# Editing a minibinder against the phosphohistidine phosphatase SixA

The starting design is a 79-residue minibinder that lays its first and third helices against SixA from Colwelliaceae.

Target sequence: MQVYIMRHGEAQNFVEQGSRDDSQRALTAQGKIEAKMMATWLQKMKISPMQVFVSPYIRAQQTCAIATALMQAAITTLDFITPAGDAKQVHDFIDGWCSEQLEATTEQEHSLLIISHMPLVSYLVAELTQSSNAPIFATAGIAHIDYDTEKMQGVLQRLVSPIELC

Starting design: QILRLFRRLLPRLIRRATQNGFSPEQIEKIERRFTSSFEKFLEKNSDDDKFNISDFIKLIKLFHEFLKELKEIKKNDLN

Predicted complex (target, then binder):
Amino acid sequence: MQVYIMRHGEAQNFVEQGSRDDSQRALTAQGKIEAKMMATWLQKMKISPMQVFVSPYIRAQQTCAIATALMQAAITTLDFITPAGDAKQVHDFIDGWCSEQLEATTEQEHSLLIISHMPLVSYLVAELTQSSNAPIFATAGIAHIDYDTEKMQGVLQRLVSPIELC
Amino acid sequence: QILRLFRRLLPRLIRRATQNGFSPEQIEKIERRFTSSFEKFLEKNSDDDKFNISDFIKLIKLFHEFLKELKEIKKNDLN
Repeated sequence: MQVYIMRHGEAQNFVEQGSRDDSQRALTAQGKIEAKMMATWLQKMKISPMQVFVSPYIRAQQTCAIATALMQAAITTLDFITPAGDAKQVHDFIDGWCSEQLEATTEQEHSLLIISHMPLVSYLVAELTQSSNAPIFATAGIAHIDYDTEKMQGVLQRLVSPIELC
Repeated sequence: QILRLFRRLLPRLIRRATQNGFSPEQIEKIERRFTSSFEKFLEKNSDDDKFNISDFIKLIKLFHEFLKELKEIKKNDLN
């Protein structure tokens, strides 16, 4: 099972017009460019996830819309993959979803994309790999984990950032 | 099916309760409560033949709430 974990693109600073809701911070123009670069990379690598789980935060939703524009994926908003989300809860969910997909189908490749935030994406890599390796994500960066449902853990294959694709 | 998710979560609940120092009697009570809540969940949400991502989300949230209860019980016992 292939698990891809993406941090949202660069987001605007807080809007000072009386709103302090972090969840409403939108992508910058640069953040949209970053997301498009990663969408192109996903297409080039022939990565076509069956399912996308995305944070309800606007910057993640916008990143998702751009990154998945060329895909045929089911998209589901998960309210527990916000910045303060619990990596163990997310692991429990991913493991259950992956196990169910392997039981339901025997297709050649099953892949999942998760679009979320720092610090959660970093802790999620450590949790899924059962290691102390909690890498720092660049904005729009994607970690690729080869996940083993029998062991309930995976191996980090690559962490890719927009700058590396220039 | 949601039953496979429950079967994967139950050992994790037991392990976390054991790691937090709960007695076997306390763990048994927590396990029975979680199982009972799951049975009620099945009665309300079971669609026998179809994978339902919404039900997976609900069950993960139910499990997380039980984990929060474990942390609260331990905190109170220490104080």

Binder helix 1 offers arginines to the target's acidic Asp92, Asp95 and Glu100. Helix 3 covers a more hydrophobic patch around target Phe80, Phe93 and Trp97.

All structures and binding changes here come from computation, with nothing measured. Each candidate is compared with the parent sequence, meaning the best design so far. Edited positions always belong to the binder.

## Candidate 1: p.Arg12Asp

The prediction flags p.Arg12Asp as probably far looser than the parent sequence. Arg12, in helix 1, forms a salt bridge with target Asp92. Aspartate would put like charges together, which may explain why no reliable pose emerges.

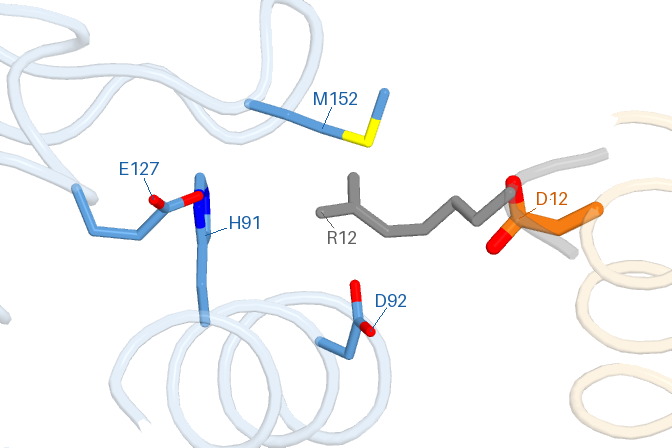
p.Arg12Asp near target His91, Asp92, Glu127 and Met152, with the old side chain gray, the new one orange and target residues blue. Each close-up shows one of several predicted models, with close polar atoms joined by dashes; the description keeps to bonds found in a majority of the models.

## Candidate 2: p.Lys61His

Once p.Lys61His is in the sequence, predicted affinity is about unchanged. In helix 3, Lys61 pairs with target Asp79 and rests on Phe80. Histidine hydrogen-bonds to Asp79 instead, apparently an adequate substitute here. The edit is not carried forward.

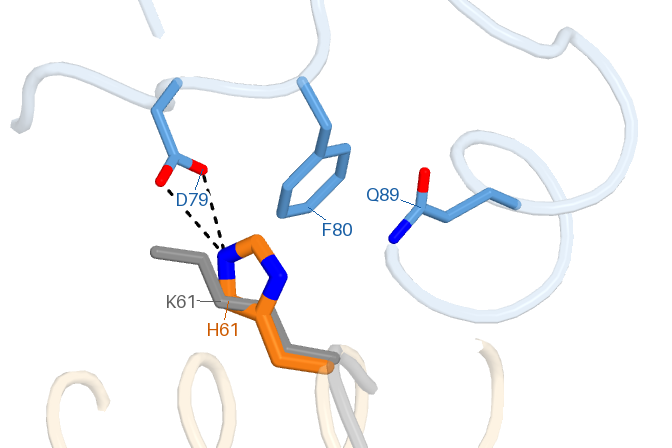
p.Lys61His beside target Asp79, Phe80 and Gln89.

## Candidate 3: p.Phe51Asn

Were the binder to take on p.Phe51Asn, the expected result would be a large loss of binding. Loop residue Phe51 lies against target Trp97 and Glu100. Small, polar asparagine probably cannot replace that aromatic packing, and the binder's placement becomes uncertain.

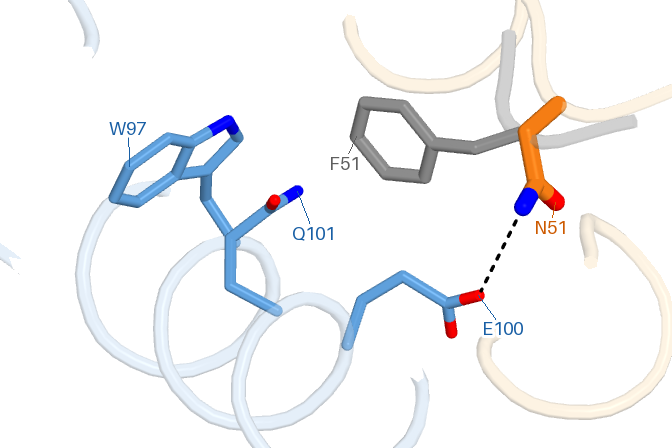
p.Phe51Asn beside target Trp97, Glu100 and Gln101.

## Candidate 4: p.Phe56Trp + p.Ile57Pro

The pair p.Phe56Trp + p.Ile57Pro is flagged as far looser in the prediction. Phe56 sits against target Phe93, Gly96, Trp97 and Glu100, and Ile57 against target Leu78 and Phe93. No dependable pose remains. Proline may disrupt helix 3 and tryptophan may crowd the site, but neither is tested alone.

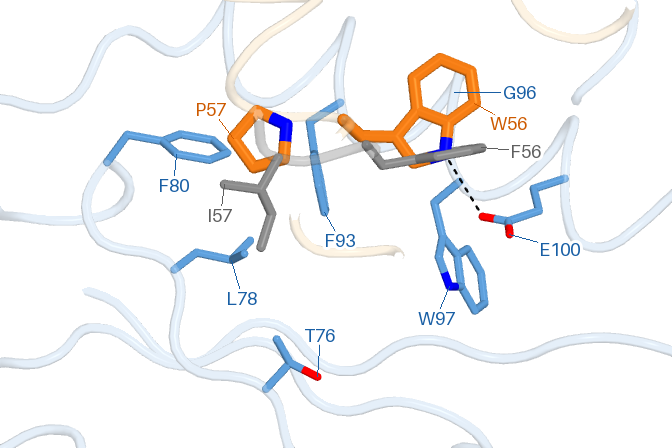
p.Phe56Trp + p.Ile57Pro among target Leu78, Phe93, Gly96 and Trp97.

## Candidate 5: p.Arg8Met + p.Ile60Leu

With p.Arg8Met + p.Ile60Leu in place, computed affinity is much lower. Arg8 bridges to target Asp95 and hydrogen-bonds to Ser99 and the Thr149 backbone, while Ile60 touches target Phe80, Gln89, Asp92 and Phe93. The candidate cannot be placed reliably, and either lost charge or altered branching could be responsible.

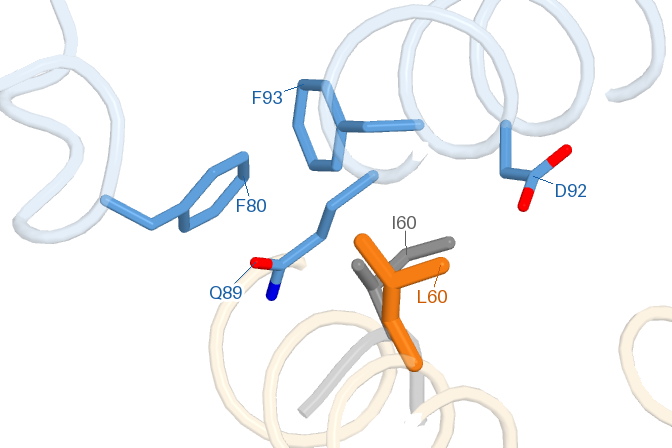
p.Ile60Leu among target Phe80, Gln89, Asp92 and Phe93.

## Candidate 6: p.Ile60Phe

Taking on p.Ile60Phe brings a large predicted improvement in binding. Phenylalanine keeps isoleucine's contacts with target Asp92 and Phe93 but leaves Phe80 and Gln89, and the binder shifts. Binder Leu5 and Arg8 take over target Glu100 from binder Gln1 and Arg4, while binder Leu9 reaches target Gly96. Aromatic packing and the reseated helix 1 may both contribute. This becomes the parent sequence.

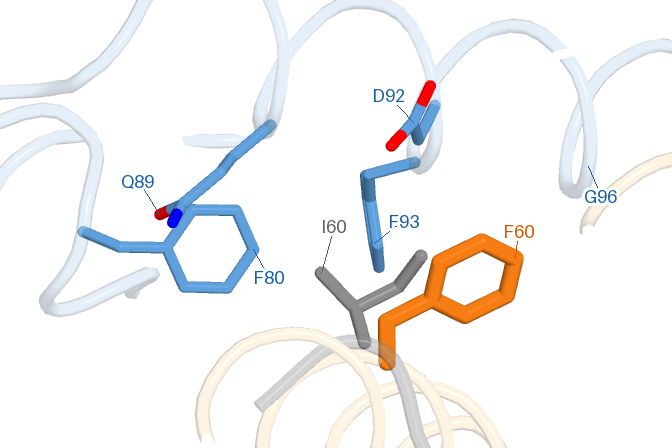
p.Ile60Phe among target Phe80, Gln89, Asp92, Phe93 and Gly96.

## Candidate 7: p.Ile53Leu + p.Phe60Tyr

Modelling flags p.Ile53Leu + p.Phe60Tyr as probably much looser than the parent sequence. Leucine retains target Phe53 and adds Thr76; tyrosine retains target Asp92 and Phe93 and adds Gly96. However, the binder moves and its Arg8 loses target Glu100. The added hydroxyl may fit poorly, though the two edits are not separated.

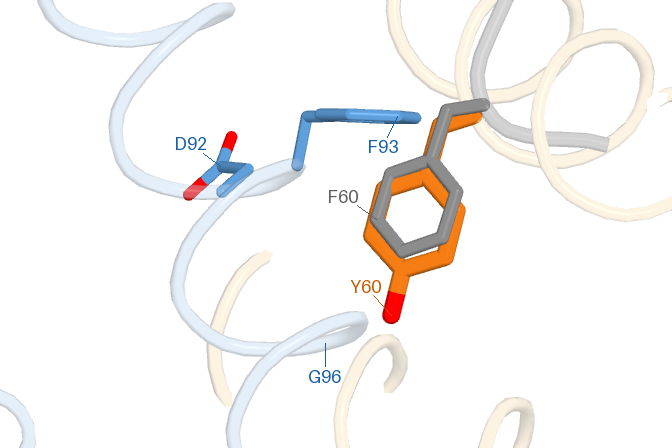
p.Phe60Tyr beside target Asp92, Phe93 and Gly96.

## Candidate 8: p.Arg4Lys + p.Lys61His

Once p.Arg4Lys + p.Lys61His is in, expected affinity is much lower. Arg4 has no stable contact in this parent sequence, and lysine only grazes target Glu103. His61 keeps target Phe80 but trades the Asp79 salt bridge for a hydrogen bond. These modest changes hardly explain the size of the drop.

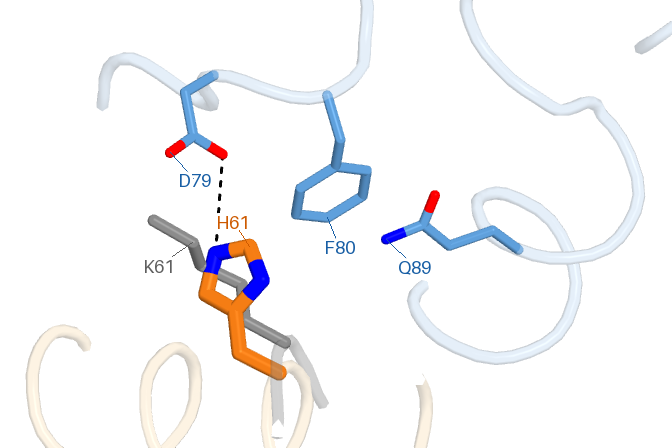
p.Lys61His near target Asp79, Phe80 and Gln89.

## Candidate 9: p.Gln1Ser + p.Arg32Glu

Were the binder to adopt p.Gln1Ser + p.Arg32Glu, predicted binding would improve. Neither the N-terminal residue nor position 32 in helix 2 holds a lasting target contact, before or after. Binder Phe56 regains packing against target Glu100, but the contacts reveal neither why nor which edit matters. Both edits join the parent sequence.

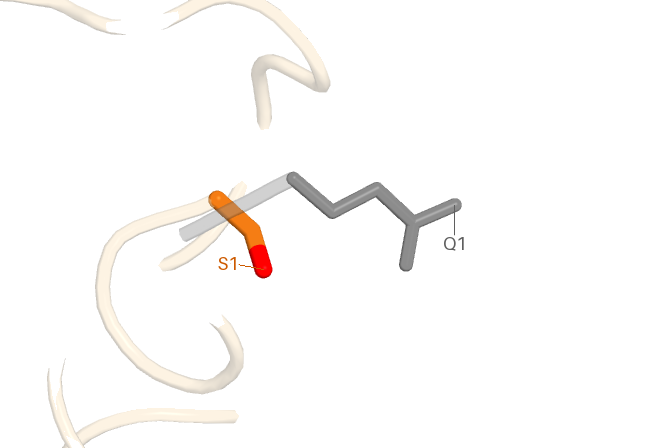
p.Gln1Ser, with no target residue close enough to draw.

## Candidate 10: p.Arg15Asn

For p.Arg15Asn, the prediction is far looser binding. Arg15, in helix 1, hydrogen-bonds to the backbone of target Glu150 and leans on Met152. Asparagine does neither, presumably being too short. The pose shifts, and binder Leu5, Arg8 and Leu9 lose their interactions with target Glu100.

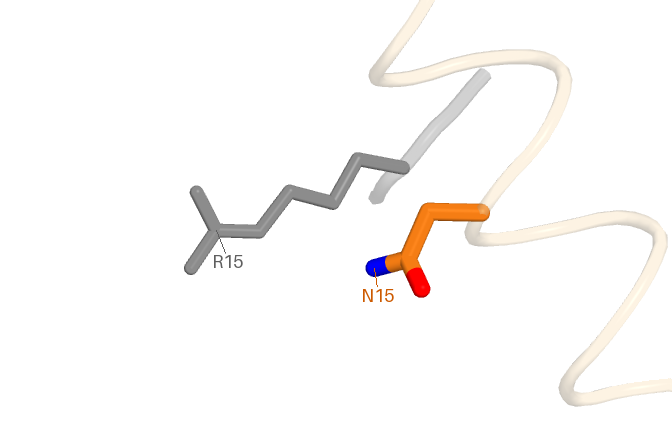
p.Arg15Asn, with the old binder overlaid on the new pose and no target residue near enough to draw.

## Candidate 11: p.Arg8Met

With p.Arg8Met in the sequence, modelled affinity is much lower. Arg8 pairs with target Glu100 and touches Glu103, whereas methionine settles against Gly96 in a shifted pose. A long neutral chain seems a poor substitute for positive charge beside these glutamates.

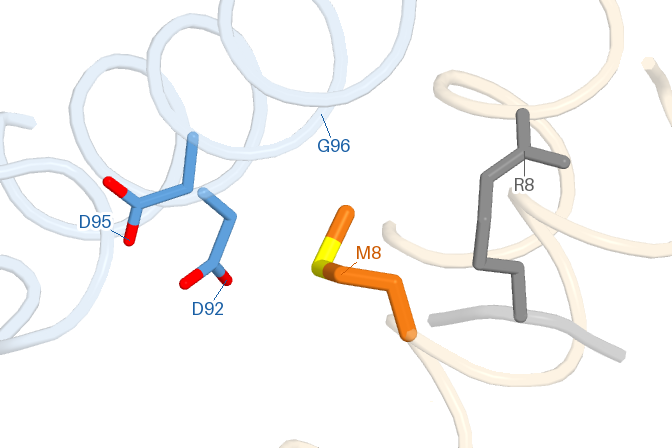
p.Arg8Met near target Asp92, Asp95 and Gly96, with the old binder overlaid on the new pose.

## Candidate 12: p.Leu5Phe + p.Phe63Tyr

Adopting p.Leu5Phe + p.Phe63Tyr would mean a large predicted loss of binding. Position 5 moves from target Glu100 to Gly96. Tyr63 touches and hydrogen-bonds to target Asp92, where Phe63 has no persistent contact. Yet the binder shifts and its Arg8 loses the Glu100 salt bridge, so the new contacts may displace more useful ones.

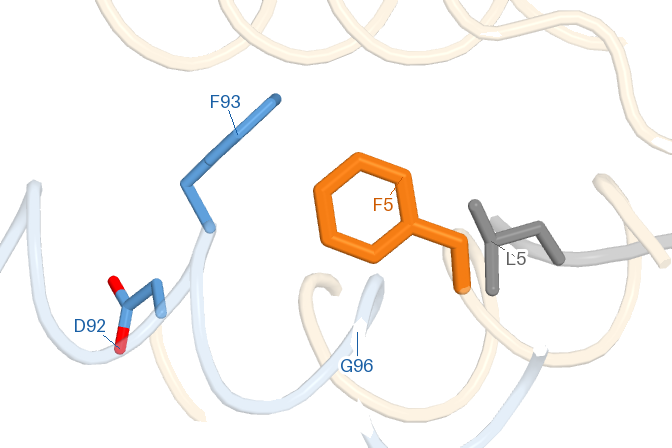
p.Leu5Phe near target Asp92, Phe93 and Gly96, with the old binder overlaid on the new pose.

## Candidate 13: p.Arg15Ile + p.His64Ser

The prediction flags p.Arg15Ile + p.His64Ser as probably looser. Isoleucine keeps arginine's packing against target Met152 but loses the Glu150 backbone hydrogen bond. Serine, like histidine, touches and hydrogen-bonds to target Gln89. That points toward position 15 without isolating it.

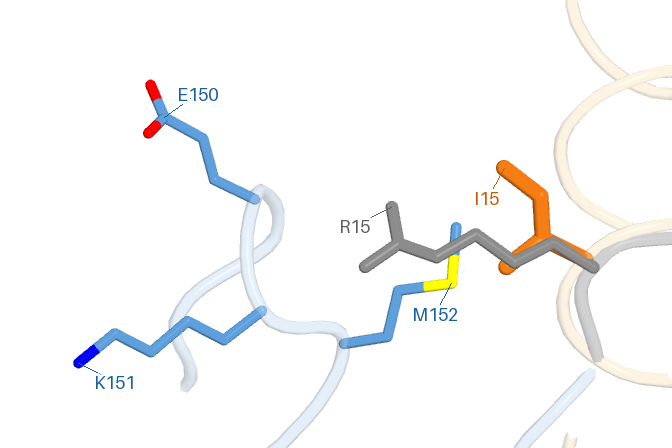
p.Arg15Ile beside target Glu150, Lys151 and Met152.

## Candidate 14: p.Arg15Trp

Once p.Arg15Trp is present, computed affinity is far lower. Tryptophan meets target Gln130 instead of Glu150 and Met152, and the pose shifts. Every replacement tried here loses the backbone hydrogen bond, suggesting that arginine's reach and donor groups matter more than bulk.

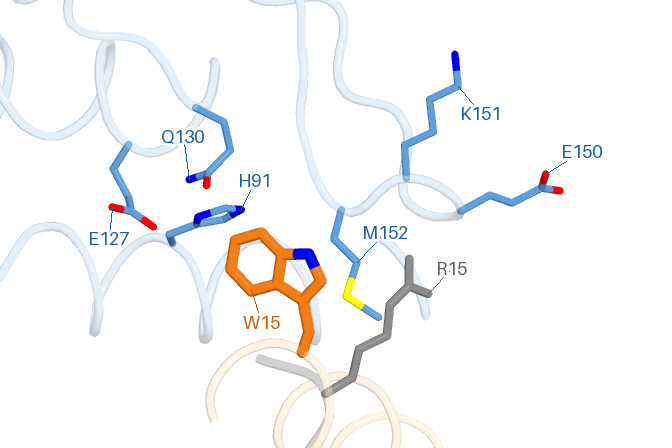
p.Arg15Trp among target His91, Glu127, Gln130, Glu150 and Met152.

## Candidate 15: p.Lys61His

Were the current parent sequence to take on p.Lys61His, a large loss of binding would be expected. The salt bridge to target Asp79 again becomes a hydrogen bond, with Phe80 packing retained. Unlike in candidate 2, the binder shifts, and its Leu5 and Leu9 leave target Glu100. The newer pose may depend more on this charge pair.

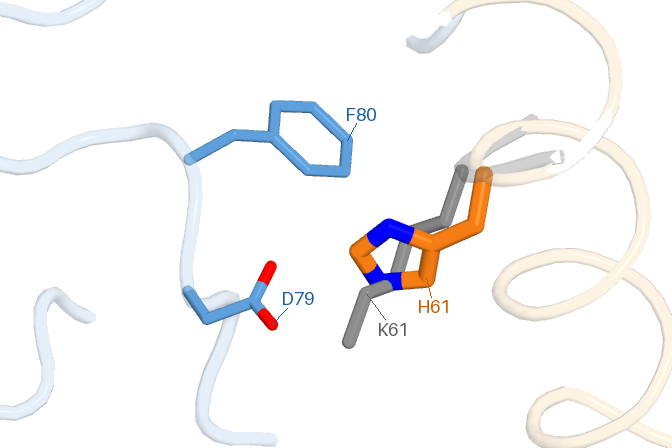
p.Lys61His beside target Asp79 and Phe80.

## Candidate 16: p.Arg4Lys

On its own, p.Arg4Lys is predicted to bind far more loosely. Arginine has no consistent contact here, and lysine merely brushes target Glu100 and Glu103. Elsewhere, binder Asn20 loses target Lys88 and binder Phe56 loses target Glu100. The local contacts do not explain this result.

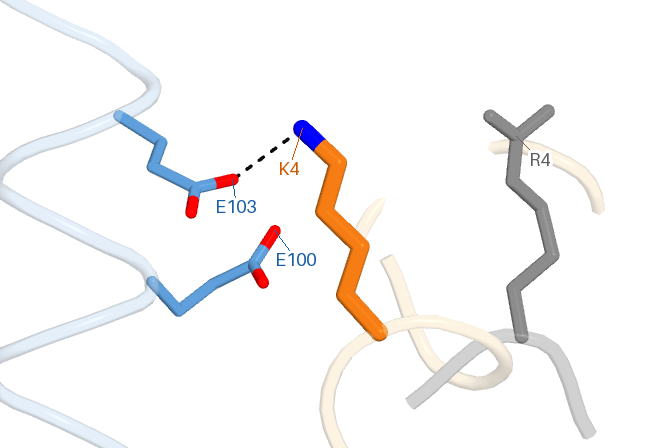
p.Arg4Lys near target Glu100 and Glu103, with the old binder overlaid on the new pose.

## Candidate 17: p.Arg8Met + p.His64Ser

With p.Arg8Met + p.His64Ser in place, predicted affinity is much lower. Methionine again exchanges the salt bridge to target Glu100 for contact with Gly96 as the binder shifts. Ser64 keeps the hydrogen bond to target Gln89 but not the packing. Candidate 11 suggests that losing Arg8 is enough to explain this.

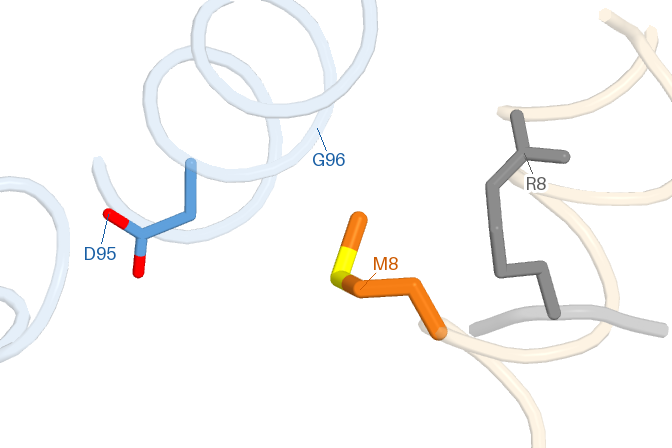
p.Arg8Met near target Asp95 and Gly96, with the old binder overlaid on the new pose.

## Final design: p.Gln1Ser + p.Arg32Glu + p.Ile60Phe

Candidate 9 is the best overall, with a confidently modelled interface and far better predicted binding than the start.

Final sequence: SILRLFRRLLPRLIRRATQNGFSPEQIEKIEERFTSSFEKFLEKNSDDDKFNISDFIKLFKLFHEFLKELKEIKKNDLN

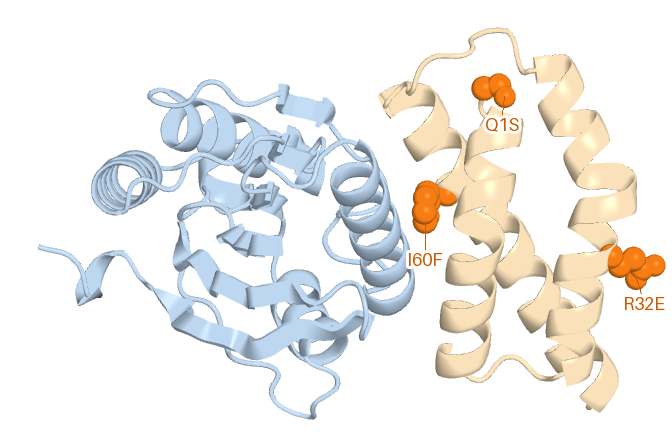
The final complex, with the target pale blue, the binder pale orange and side chains that differ from the start as orange spheres.

## What this target wants

On binder helix 3, the predictions favor hydrophobic packing around target Phe93, supplied by Phe56, Ile57 and Phe60, the last being the only gain isolated to one edit. Around this core, binder Ile53 meets target Phe53, binder Lys61 pairs with target Asp79, and binder His64 hydrogen-bonds to target Gln89.

On helix 1, they favor long, positive side chains: Arg8 for target Glu100, Arg12 for target Asp95 and Arg15 for the target's Glu150 backbone. Binder Arg16, never edited, bridges target Asp92 and Glu127. Binder Leu5 and Leu9 rest against target Glu100, contacts that many of the poorer candidates lose.

The predictions argue against neutralizing or reversing those arginines, making binder Phe51 small and polar, and probably putting proline in helix 3. They also favor keeping binder Arg4 and Lys61 in the final design, where even mild-looking substitutions carry a large predicted cost.